# Fitting an antibody to a DUF4286 family protein

A tryptophan on a helix is our landmark on this target, a DUF4286 family protein from Chitinophagaceae. It shares the site with acidic loops and a strand bearing a valine and a phenylalanine. The binder is an antibody Fv. All structures and effects on binding here come from computation, not measurement.

The target: MLIYNITMQAEWQIHDAWLLWMYETYLPYAMESGCFEKYQLVQLLETDDSEGPTYALQLYAQSKADYNRYLELYLPQIEHQSLEKWEGSLVSFATLMQVVE

The starting antibody: VH: EVQLEESGGGLVTPGGSLRLSCAASGYTFSKHNMSWVRQTPEKRLEWVAFINYDGSKKSYPDTVKGRFTISRDDAKNTLYLQMSSLQSEDTAMYYCTRTNSSGFGYWGRGTTLTVSS VL: QAVVTQESALTTSPGETVTLTCRSSTGAVTFGHFANWVQEKPDHLFTGLIGATNKRFAGVPVRFSGSLIGGKAALTITGAQTEDEAIYFCALRYNGHRVFGGGTKLTVL

Computed backbone of the complex, before any changes:
Amino acid sequence: MLIYNITMQAEWQIHDAWLLWMYETYLPYAMESGCFEKYQLVQLLETDDSEGPTYALQLYAQSKADYNRYLELYLPQIEHQSLEKWEGSLVSFATLMQVVE
Amino acid sequence: EVQLEESGGGLVTPGGSLRLSCAASGYTFSKHNMSWVRQTPEKRLEWVAFINYDGSKKSYPDTVKGRFTISRDDAKNTLYLQMSSLQSEDTAMYYCTRTNSSGFGYWGRGTTLTVSS
Amino acid sequence: QAVVTQESALTTSPGETVTLTCRSSTGAVTFGHFANWVQEKPDHLFTGLIGATNKRFAGVPVRFSGSLIGGKAALTITGAQTEDEAIYFCALRYNGHRVFGGGTKLTVL
């Protein structure tokens, strides 16, 4: 079981609109790809929030092949849409993780 | 076109105070975060203040915390930096920037502060 | 406090590809440092080029690109032009604070 973890900071001025877009657009798109079994969206606590809150989106893939398929076939479209909509008011980075337990 | 114009720099003796202003135009000022960045005579850049779009969040590095205060007046499209207890190390060109989480995108032309006895 | 280190000077020629680097004293530079590249031209003309490691600001020529290489942030100019002669600063983000490197003077001959 792999976790595609995406850490995202949304500036305060876009936060409510971005969170709505995550639930209405981003998450349905990611799950409809068939690459992930489930997701969890969590907010990071005890972080500097001067610019905005920080979230982690965890997308659970059964295999490296599912993860690679998502990155190659699905991720570019939604990343392009996100950049157009939020520009530099949303910043993010990703980490691929392995479930140990 | 985004334009930022700093003013209020000058010569101050150590321990003195000064307020810098930055007039913003070409965008909706009240929807954007702003910062102050300074360049020392040695050509080093230092971030010195941040304020978010509605003024509810401010941050400073330890080198100026307690001495500098950033503020904004959205009715006048103006950013401010109130500086007190000035020291020779505060001598620099001060720039206002329109900032987002990606970085420092738009810069003014700067205003010079000299702290000298 | 974190120290950000850049090459003090680099020389290139028109049409060449040149890469500037940005190192952190705390370890490898990651995407979570959101590296930001800023250009200074004569008469105090500062322009943001790249933010969040690899995202061009609006209006920045495509010959400028950002990446991570060997644990450093990198600014690559593909096909350098004479007007690219400038000082280039990087900034890295640490816990909401931003720290600049010392700047790289790029000469284009």
């Amino acid at each position: 079981m792999l976790i595609y973890n995406i850490t995202m900071q949304a500036e305060w001025q876009i936060h409510d609109a971005w969170l709505l877009w995550m639930y209405e657009t981003y998450l349905p798109y990611a799950m409809e790809s068939g690459c992930f079994e489930k997701y969890q969206l969590v907010q990071l606590l005890e972080t500097d929030d001067s610019e905005g809150p920080t979230y982690a989106l965890q997308l659970y893939a059964q295999s490296k092949a599912d993860y690679n398929r998502y990155l190659e076939l699905y991720l570019p479209q939604i990343e392009h849409q996100s950049l157009e909509k939020w520009e530099g008011s949303l910043v993010s980075f990703a980490t691929l993780m392995q479930v140990v337990e | 076109e985004v334009q930022l114009e700093e003013s209020g720099g000058g010569l101050v003796t150590p321990g003195g105070s000064l307020r810098l202003s930055c007039a913003a135009s070409g965008y909706t000022f009240s929807k954007h975060n702003m910062s102050w960045v300074r360049q020392t005579p040695e050509k080093r850049l230092e971030w010195v203040a941040f304020i978010n779009y509605d003024g509810s969040k401010k941050s400073y590095p330890d080198t100026v915390k307690g001495r500098f205060t950033i503020s904004r007046d959205d009715a006048k499209n103006t950013l401010y930096l109130q500086m007190s207890s000035l020291q020779s190390e505060d001598t620099a060109m001060y720039y206002c920037t329109r900032t987002n989480s990606s970085g420092f995108g738009y810069w003014g032309r700067g205003t010079t502060l000299t702290v000298s006895s | 406090q974190a120290v950000v280190t850049q090459e003090s000077a680099l020389t290139t020629s028109p049409g060449e590809t040149v890469t500037l680097t940005c190192r952190s004293s705390t370890g490898a530079v990651t995407f979570g440092h959101f590296a930001n590249w800023v250009q200074e031209k004569p008469d105090h003309l500062f322009t943001g080029l790249i933010g969040a490691t690899n995202k061009r600001f609006a209006g920045v020529p495509v010959r400028f690109s950002g990446s991570l290489i060997g644990g450093k942030a990198a600014l690559t100019i593909t096909g350098a032009q004479t007007e690219d002669e400038a000082i280039y600063f990087c900034a890295l983000r640490y816990n909401g604070h931003r720290v600049f490197g010392g700047g790289t003077k790029l000469t284009v001959l």

H: and L: mark the antibody's heavy and light chains, each numbered sequentially, and unprefixed residues belong to the target.

At the start, H:Tyr53 and H:Lys57 rest against that tryptophan, Trp12. Among the acids, Glu11 hydrogen-bonds to H:Asn33 and H:Ser101, Asp49 pairs with H:Lys57, and Glu51 pairs with L:Arg93 and L:Arg98. On the strand, L:Phe34 covers Val91 and Phe93.

## Around Glu11, Ser50 and Phe93

We begin with H:Asn33 to Leu, H:Asn52 to Phe and H:Ser102 to Tyr, together a large predicted loss. No reliable pose emerges. Leucine cannot keep the side-chain hydrogen bond to Glu11, and the new rings may crowd the site, but we cannot separate these effects.

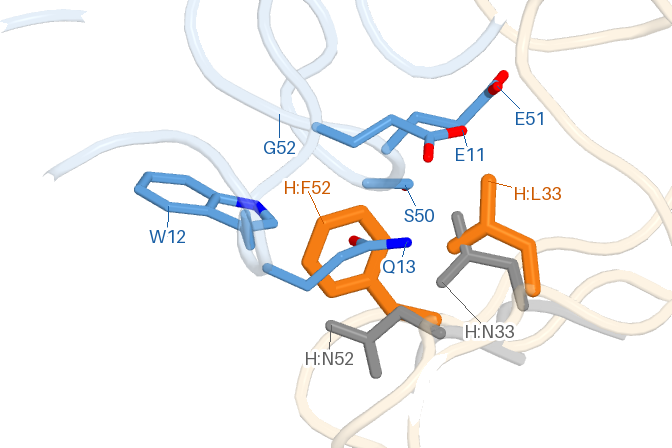
H:Asn52 to Phe and H:Asn33 to Leu are overlaid on the earlier pose, with old side chains gray, new ones orange, and target residues including Glu11 and Trp12 blue. In every panel, a dashed line is a polar contact in that particular model; some don't hold up in repeat predictions, and the text doesn't count them.

L:Gly32 to Arg, in CDR-L1, leaves predicted binding about the same. Arginine lies against Phe93, which glycine only grazed, but L:Phe31 and L:Phe34 lose contact with that ring. The trade seems to cancel out, and we keep glycine.

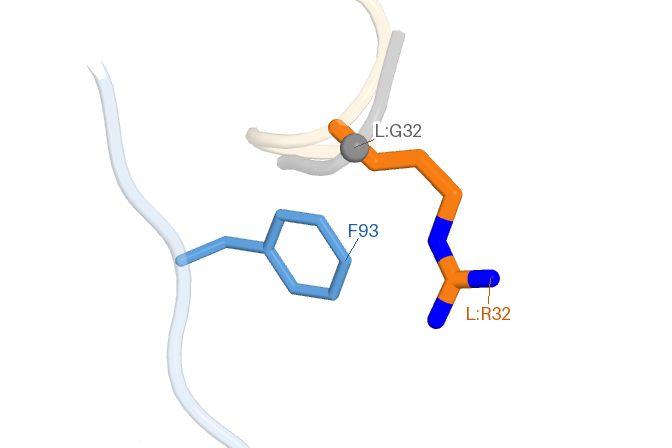
L:Gly32 to Arg is shown beside Phe93.

H:Ser59 to Tyr, in CDR-H2, is predicted to bind much worse. Serine hardly reaches Ser50, whereas tyrosine presses against it and hydrogen-bonds to its backbone. However, the Asp49 salt bridge disappears, along with the contacts of H:Tyr53 with Trp12 and H:Phe50 with Ser50. The ring probably displaces its neighbors.

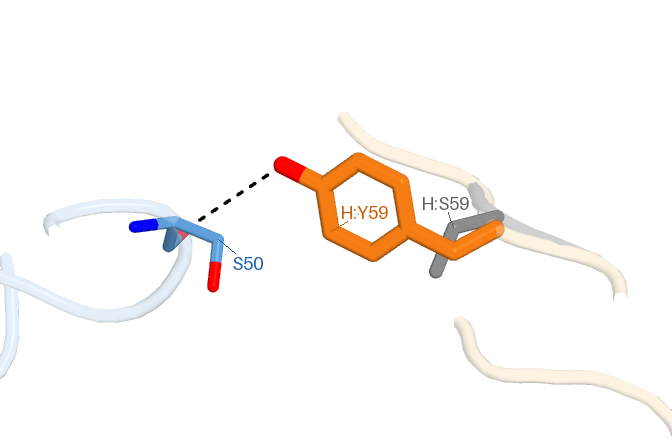
H:Ser59 to Tyr appears beside Ser50, with the old binder overlaid on the new pose.

L:Gly32 to Leu is computed to be strongly unfavorable. Leucine also makes fuller contact with Phe93, but despite new contacts elsewhere, H:Asn33 loses its bond to Glu11 and the Asp49 salt bridge breaks. Since arginine is tolerated, branching may matter more than size.

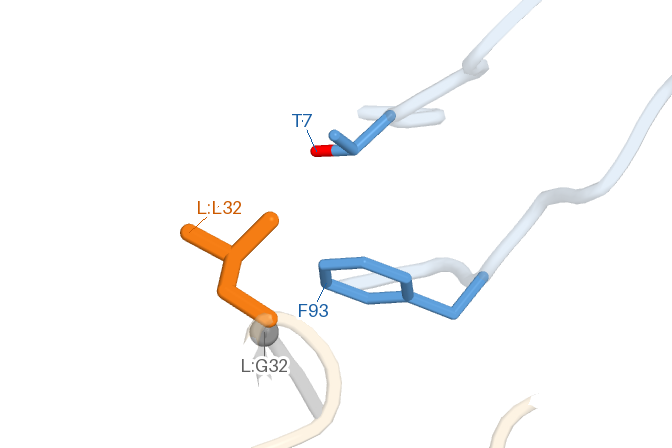
L:Gly32 to Leu appears with Thr7 and Phe93, with the old binder overlaid on the new pose.

L:Phe34 to Asp is predicted to destabilize the complex severely. The antibody can no longer be placed with confidence. A charge replaces the ring covering Val91 and Phe93, presumably a poor match for those nonpolar side chains.

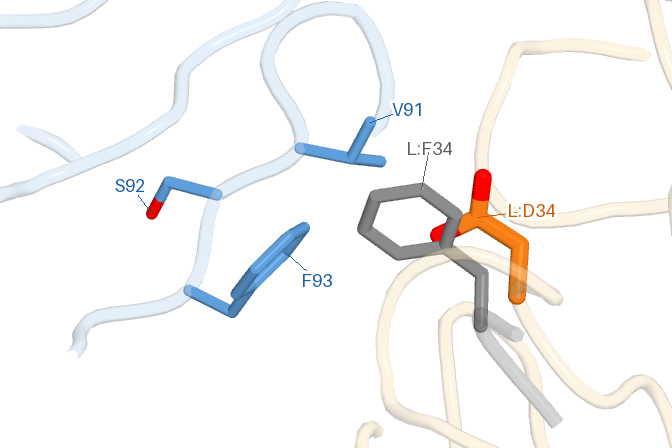
L:Phe34 to Asp is shown with Val91, Ser92 and Phe93.

## The heavy-chain loops and their surroundings

The next candidate combines H:Phe50 to Ile, H:Ser101 to Pro and L:Gly32 to Ala, for a predicted gain. Isoleucine keeps the contact with Glu51 but lets go of Ser50, and alanine settles against Phe93. In CDR-H3, proline gives up serine's hydrogen bonds to Gln9, Glu11, Glu51 and Gly88, and nestles against Glu11, Ser89 and Val91.

How could losing hydrogen bonds help? Burying polar groups costs them their bonds to water, and proline may also stiffen the loop. That is an inference, and no single substitution can claim the credit. All three enter the best design so far.

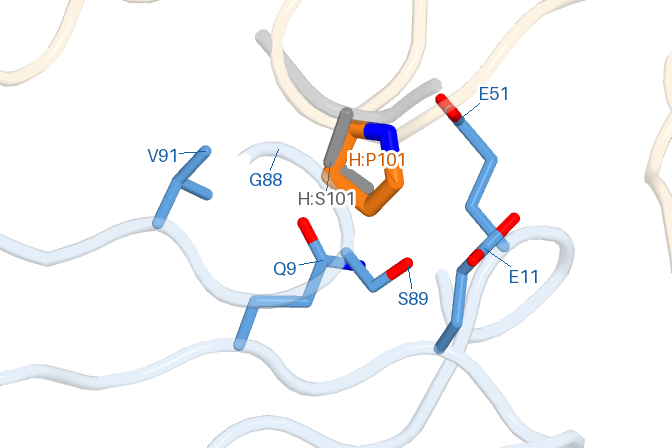
H:Ser101 to Pro is shown among Gln9, Glu11, Ser89 and Val91.

From there, H:Pro101 to Gln brings a large predicted loss, with no dependable pose. A long, flexible side chain may not fit where the compact ring sits between Glu11 and Val91.

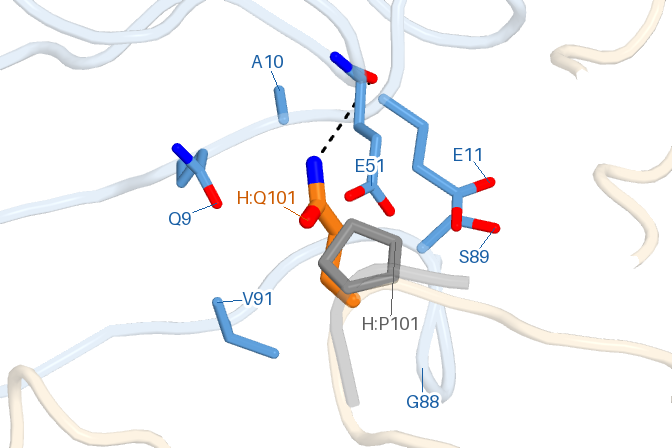
H:Pro101 to Gln appears with Glu11, Ser89 and Val91.

A candidate with H:Asn33 to Tyr, H:Lys57 to Thr and L:Gly96 to Lys is predicted to bind far worse. Its placement is uncertain. It removes both the amide that bonds to Glu11 and the charge that pairs with Asp49, although any of the three substitutions could be responsible.

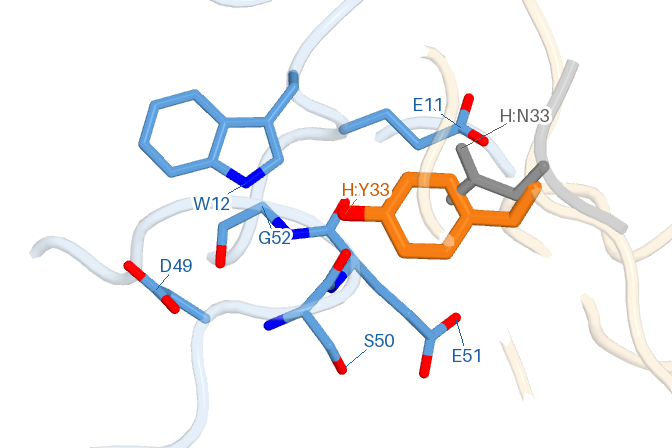
H:Asn33 to Tyr is overlaid on the earlier pose near Glu11, Trp12 and Glu51.

## The light chain at Leu83, Gln9 and Val91

L:Lys55 to Arg, in CDR-L2, is computed to be favorable. Both side chains lean on Leu83, but arginine adds hydrogen bonds to the backbone of Glu87 and Leu90. Its guanidinium group offers a broader spread of donors for the same charge, which plausibly explains the gain. We carry it forward.

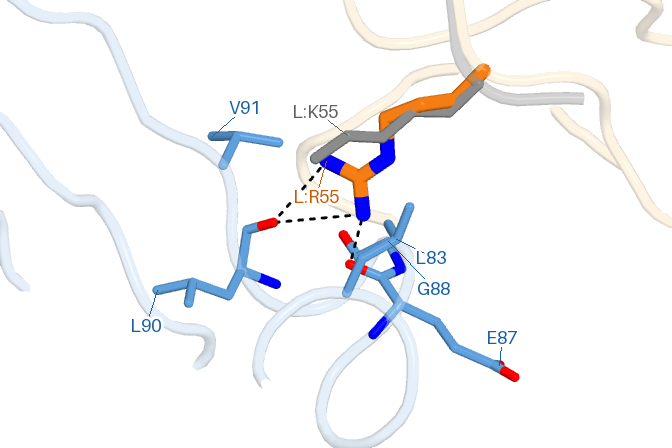
L:Lys55 to Arg is shown with Leu83, Glu87 and Leu90.

With L:Arg93 to Tyr, in CDR-L3, we get a large predicted loss and no trustworthy pose. Arginine supplies a hydrogen bond to Gln9 and a salt bridge to Glu51. A neutral ring probably cannot replace that combination.

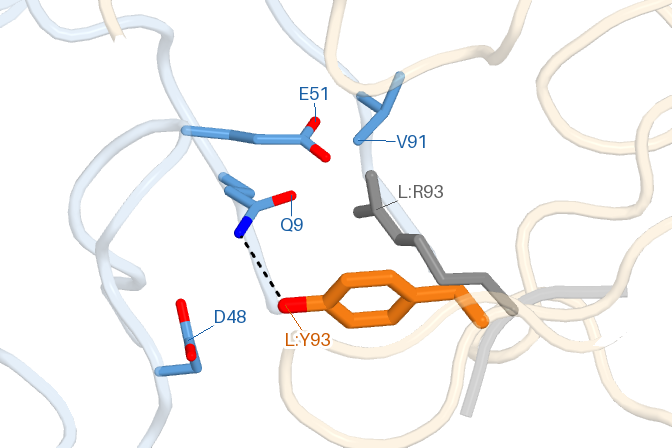
L:Arg93 to Tyr appears with Gln9, Asp48 and Glu51.

L:Phe34 to Asn is predicted to destabilize the complex greatly. Phenylalanine spans Val91, Ser92 and Phe93, while asparagine only brushes Val91, and H:Asn33 loses its bond to Glu11. A neutral replacement thus suffers too, suggesting that the missing ring matters beyond any effect of aspartate's charge.

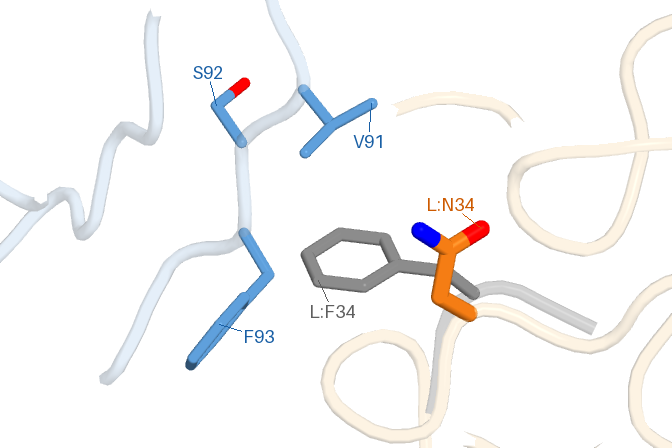
L:Phe34 to Asn is shown beside Val91, Ser92 and Phe93.

## CDR-H2 beside Trp12 and Ser50

Together, H:Asn52 to Ile, H:Tyr53 to His and H:Ser59 to Pro are computed to be unfavorable. Isoleucine and proline turn glancing contacts into closer ones with Trp12 and Ser50, respectively, and histidine stays against Trp12 and Gln13. H:Ile50 loses contact with Glu51, perhaps reflecting a shifted loop, but the blame cannot be assigned.

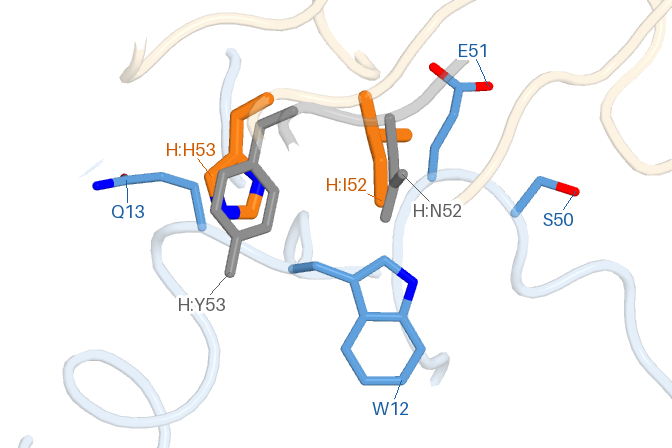
H:Tyr53 to His and H:Asn52 to Ile appear with Trp12, Gln13 and Ser50.

H:Ser59 to Thr gives a predicted loss. Serine lightly touches Asp48 and Ser50, while threonine makes a hydrogen bond to Ser50. The contacts do not explain this outcome.

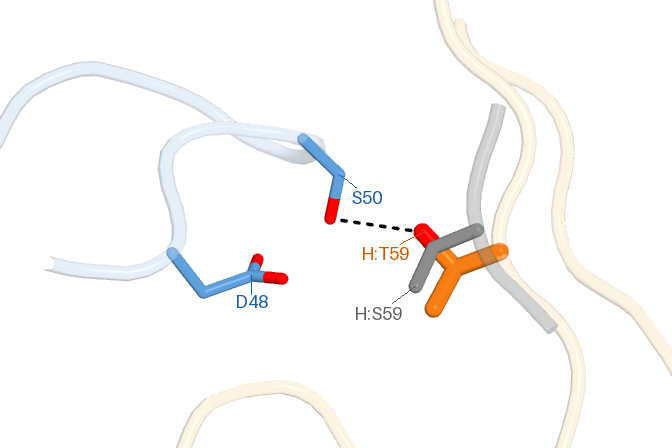
H:Ser59 to Thr is shown beside Asp48 and Ser50.

## Around Gly88 and Val91

H:Asn100 to Asp is predicted to bind much worse, leaving the pose unresolved. Asparagine sits against Gly88. Aspartate has nearly the same shape, so the likely trouble is its negative charge at an already acidic site.

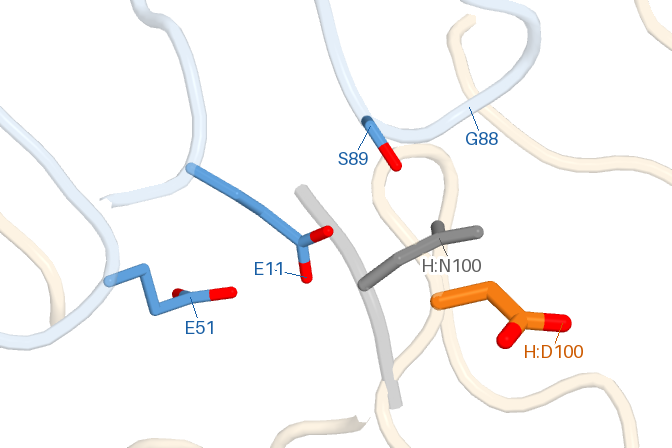
H:Asn100 to Asp is overlaid on the earlier pose near Glu11, Glu51 and Gly88.

For H:Pro101 to Lys, the predicted loss is large, again without a reliable pose. Positive charge might seem suited to Glu11, but lysine, like glutamine, is long and flexible. Fit against Glu11, Ser89 and Val91 appears to outweigh charge.

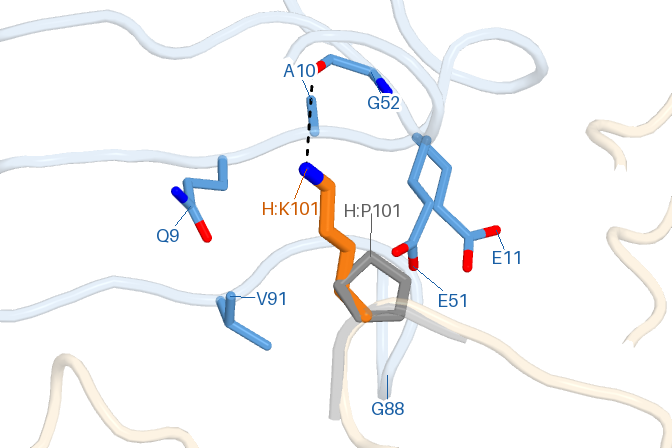
H:Pro101 to Lys appears among Glu11, Glu51 and Val91.

Combining H:Tyr53 to Phe, H:Ser102 to Asn and L:Phe34 to Tyr is predicted to destabilize the complex. H:Phe53 retains the contacts with Trp12 and Gln13. H:Asn102 meets Gly88 more closely than serine does, adding a hydrogen bond between backbones. L:Tyr34 keeps Val91 and Phe93 but loses Ser92. These contacts identify no clear cause.

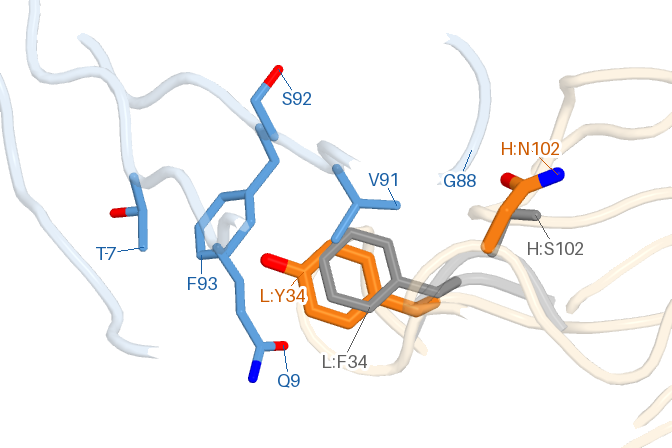
L:Phe34 to Tyr and H:Ser102 to Asn are shown with Gly88, Val91 and Phe93.

## Along the loop from Thr47 to Glu51

H:Asn52 to Thr is computed to be unfavorable. Both residues merely skim Trp12 and Ser50, so the contacts offer no explanation. Asparagine might help shape its own loop.

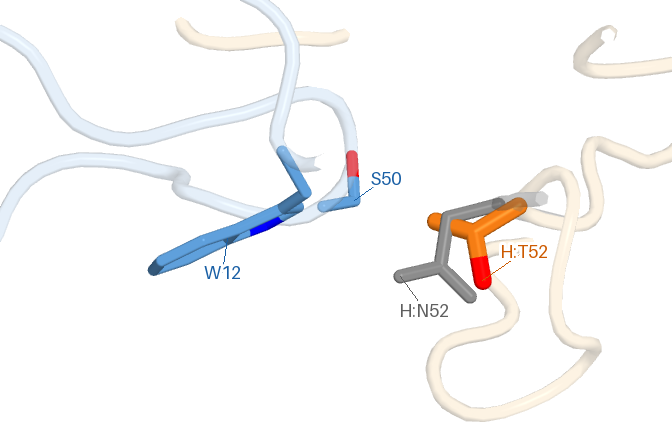
H:Asn52 to Thr appears beside Trp12 and Ser50.

L:Gly96 to Tyr is predicted to stabilize the complex. Where glycine scarcely meets Asp48, the ring lies against Gln9, Thr47 and Asp48, and tyrosine hydrogen-bonds to Thr54. Filling this space apparently outweighs the lost hydrogen bond from L:Asn95 to the backbone of Asp48. We keep the tyrosine.

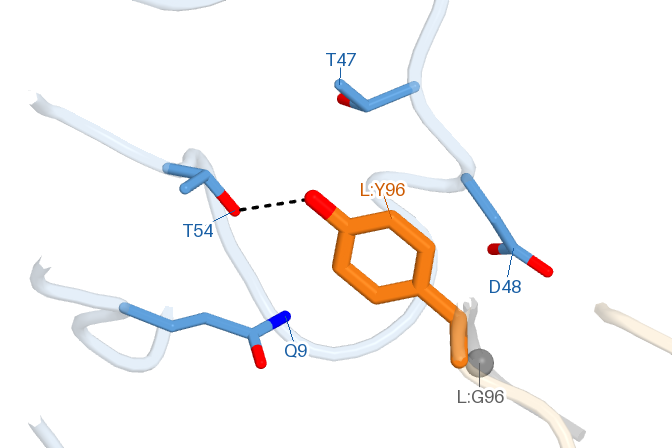
L:Gly96 to Tyr is shown with Gln9, Thr47, Asp48 and Thr54.

## The whole interface

The best design overall carries H:Ile50, H:Pro101, L:Ala32, L:Arg55 and L:Tyr96. It is predicted to bind far better than the starting antibody, and its interface is modelled with confidence.

Its sequence: VH: EVQLEESGGGLVTPGGSLRLSCAASGYTFSKHNMSWVRQTPEKRLEWVAIINYDGSKKSYPDTVKGRFTISRDDAKNTLYLQMSSLQSEDTAMYYCTRTNPSGFGYWGRGTTLTVSS VL: QAVVTQESALTTSPGETVTLTCRSSTGAVTFAHFANWVQEKPDHLFTGLIGATNRRFAGVPVRFSGSLIGGKAALTITGAQTEDEAIYFCALRYNYHRVFGGGTKLTVL

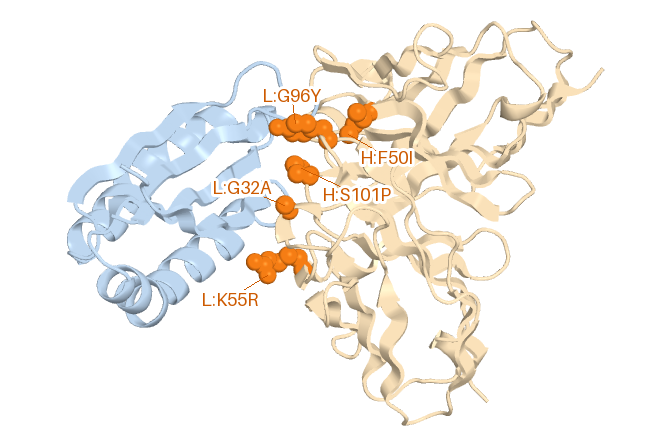
The final complex shows the target in pale blue and the binder in pale orange, with substituted side chains as orange spheres.

So what does this target want? At its acidic loops and Gln9, the predictions favor positive charges and hydrogen-bond donors. In the final model, H:Lys57 pairs with Asp49 and L:Arg98 with Glu51, while H:Asn33 bonds to Glu11, H:Ser59 to Asp48 and L:Arg93 to Gln9.

They also favor well-placed aromatic rings: L:Phe34 over Val91 and Phe93, H:Tyr53 against Trp12, and L:Tyr96 reaching Thr54. L:Arg55 is preferred to lysine beside Leu83, although its hydrogen bonds to the target's backbone are absent from the final model. H:Pro101, H:Ile50 and L:Ala32 supply nonpolar contacts, with their predicted gain established only as a group.

The predictions argue against an acid at H:100, small polar residues at L:34, long side chains at H:101, leucine at L:32, and trading L:Arg93 for a neutral ring. They also favor leaving H:Asn52 and H:Ser59 alone. An extra contact does not guarantee a predicted gain, so judge each one by what happens across the rest of the interface.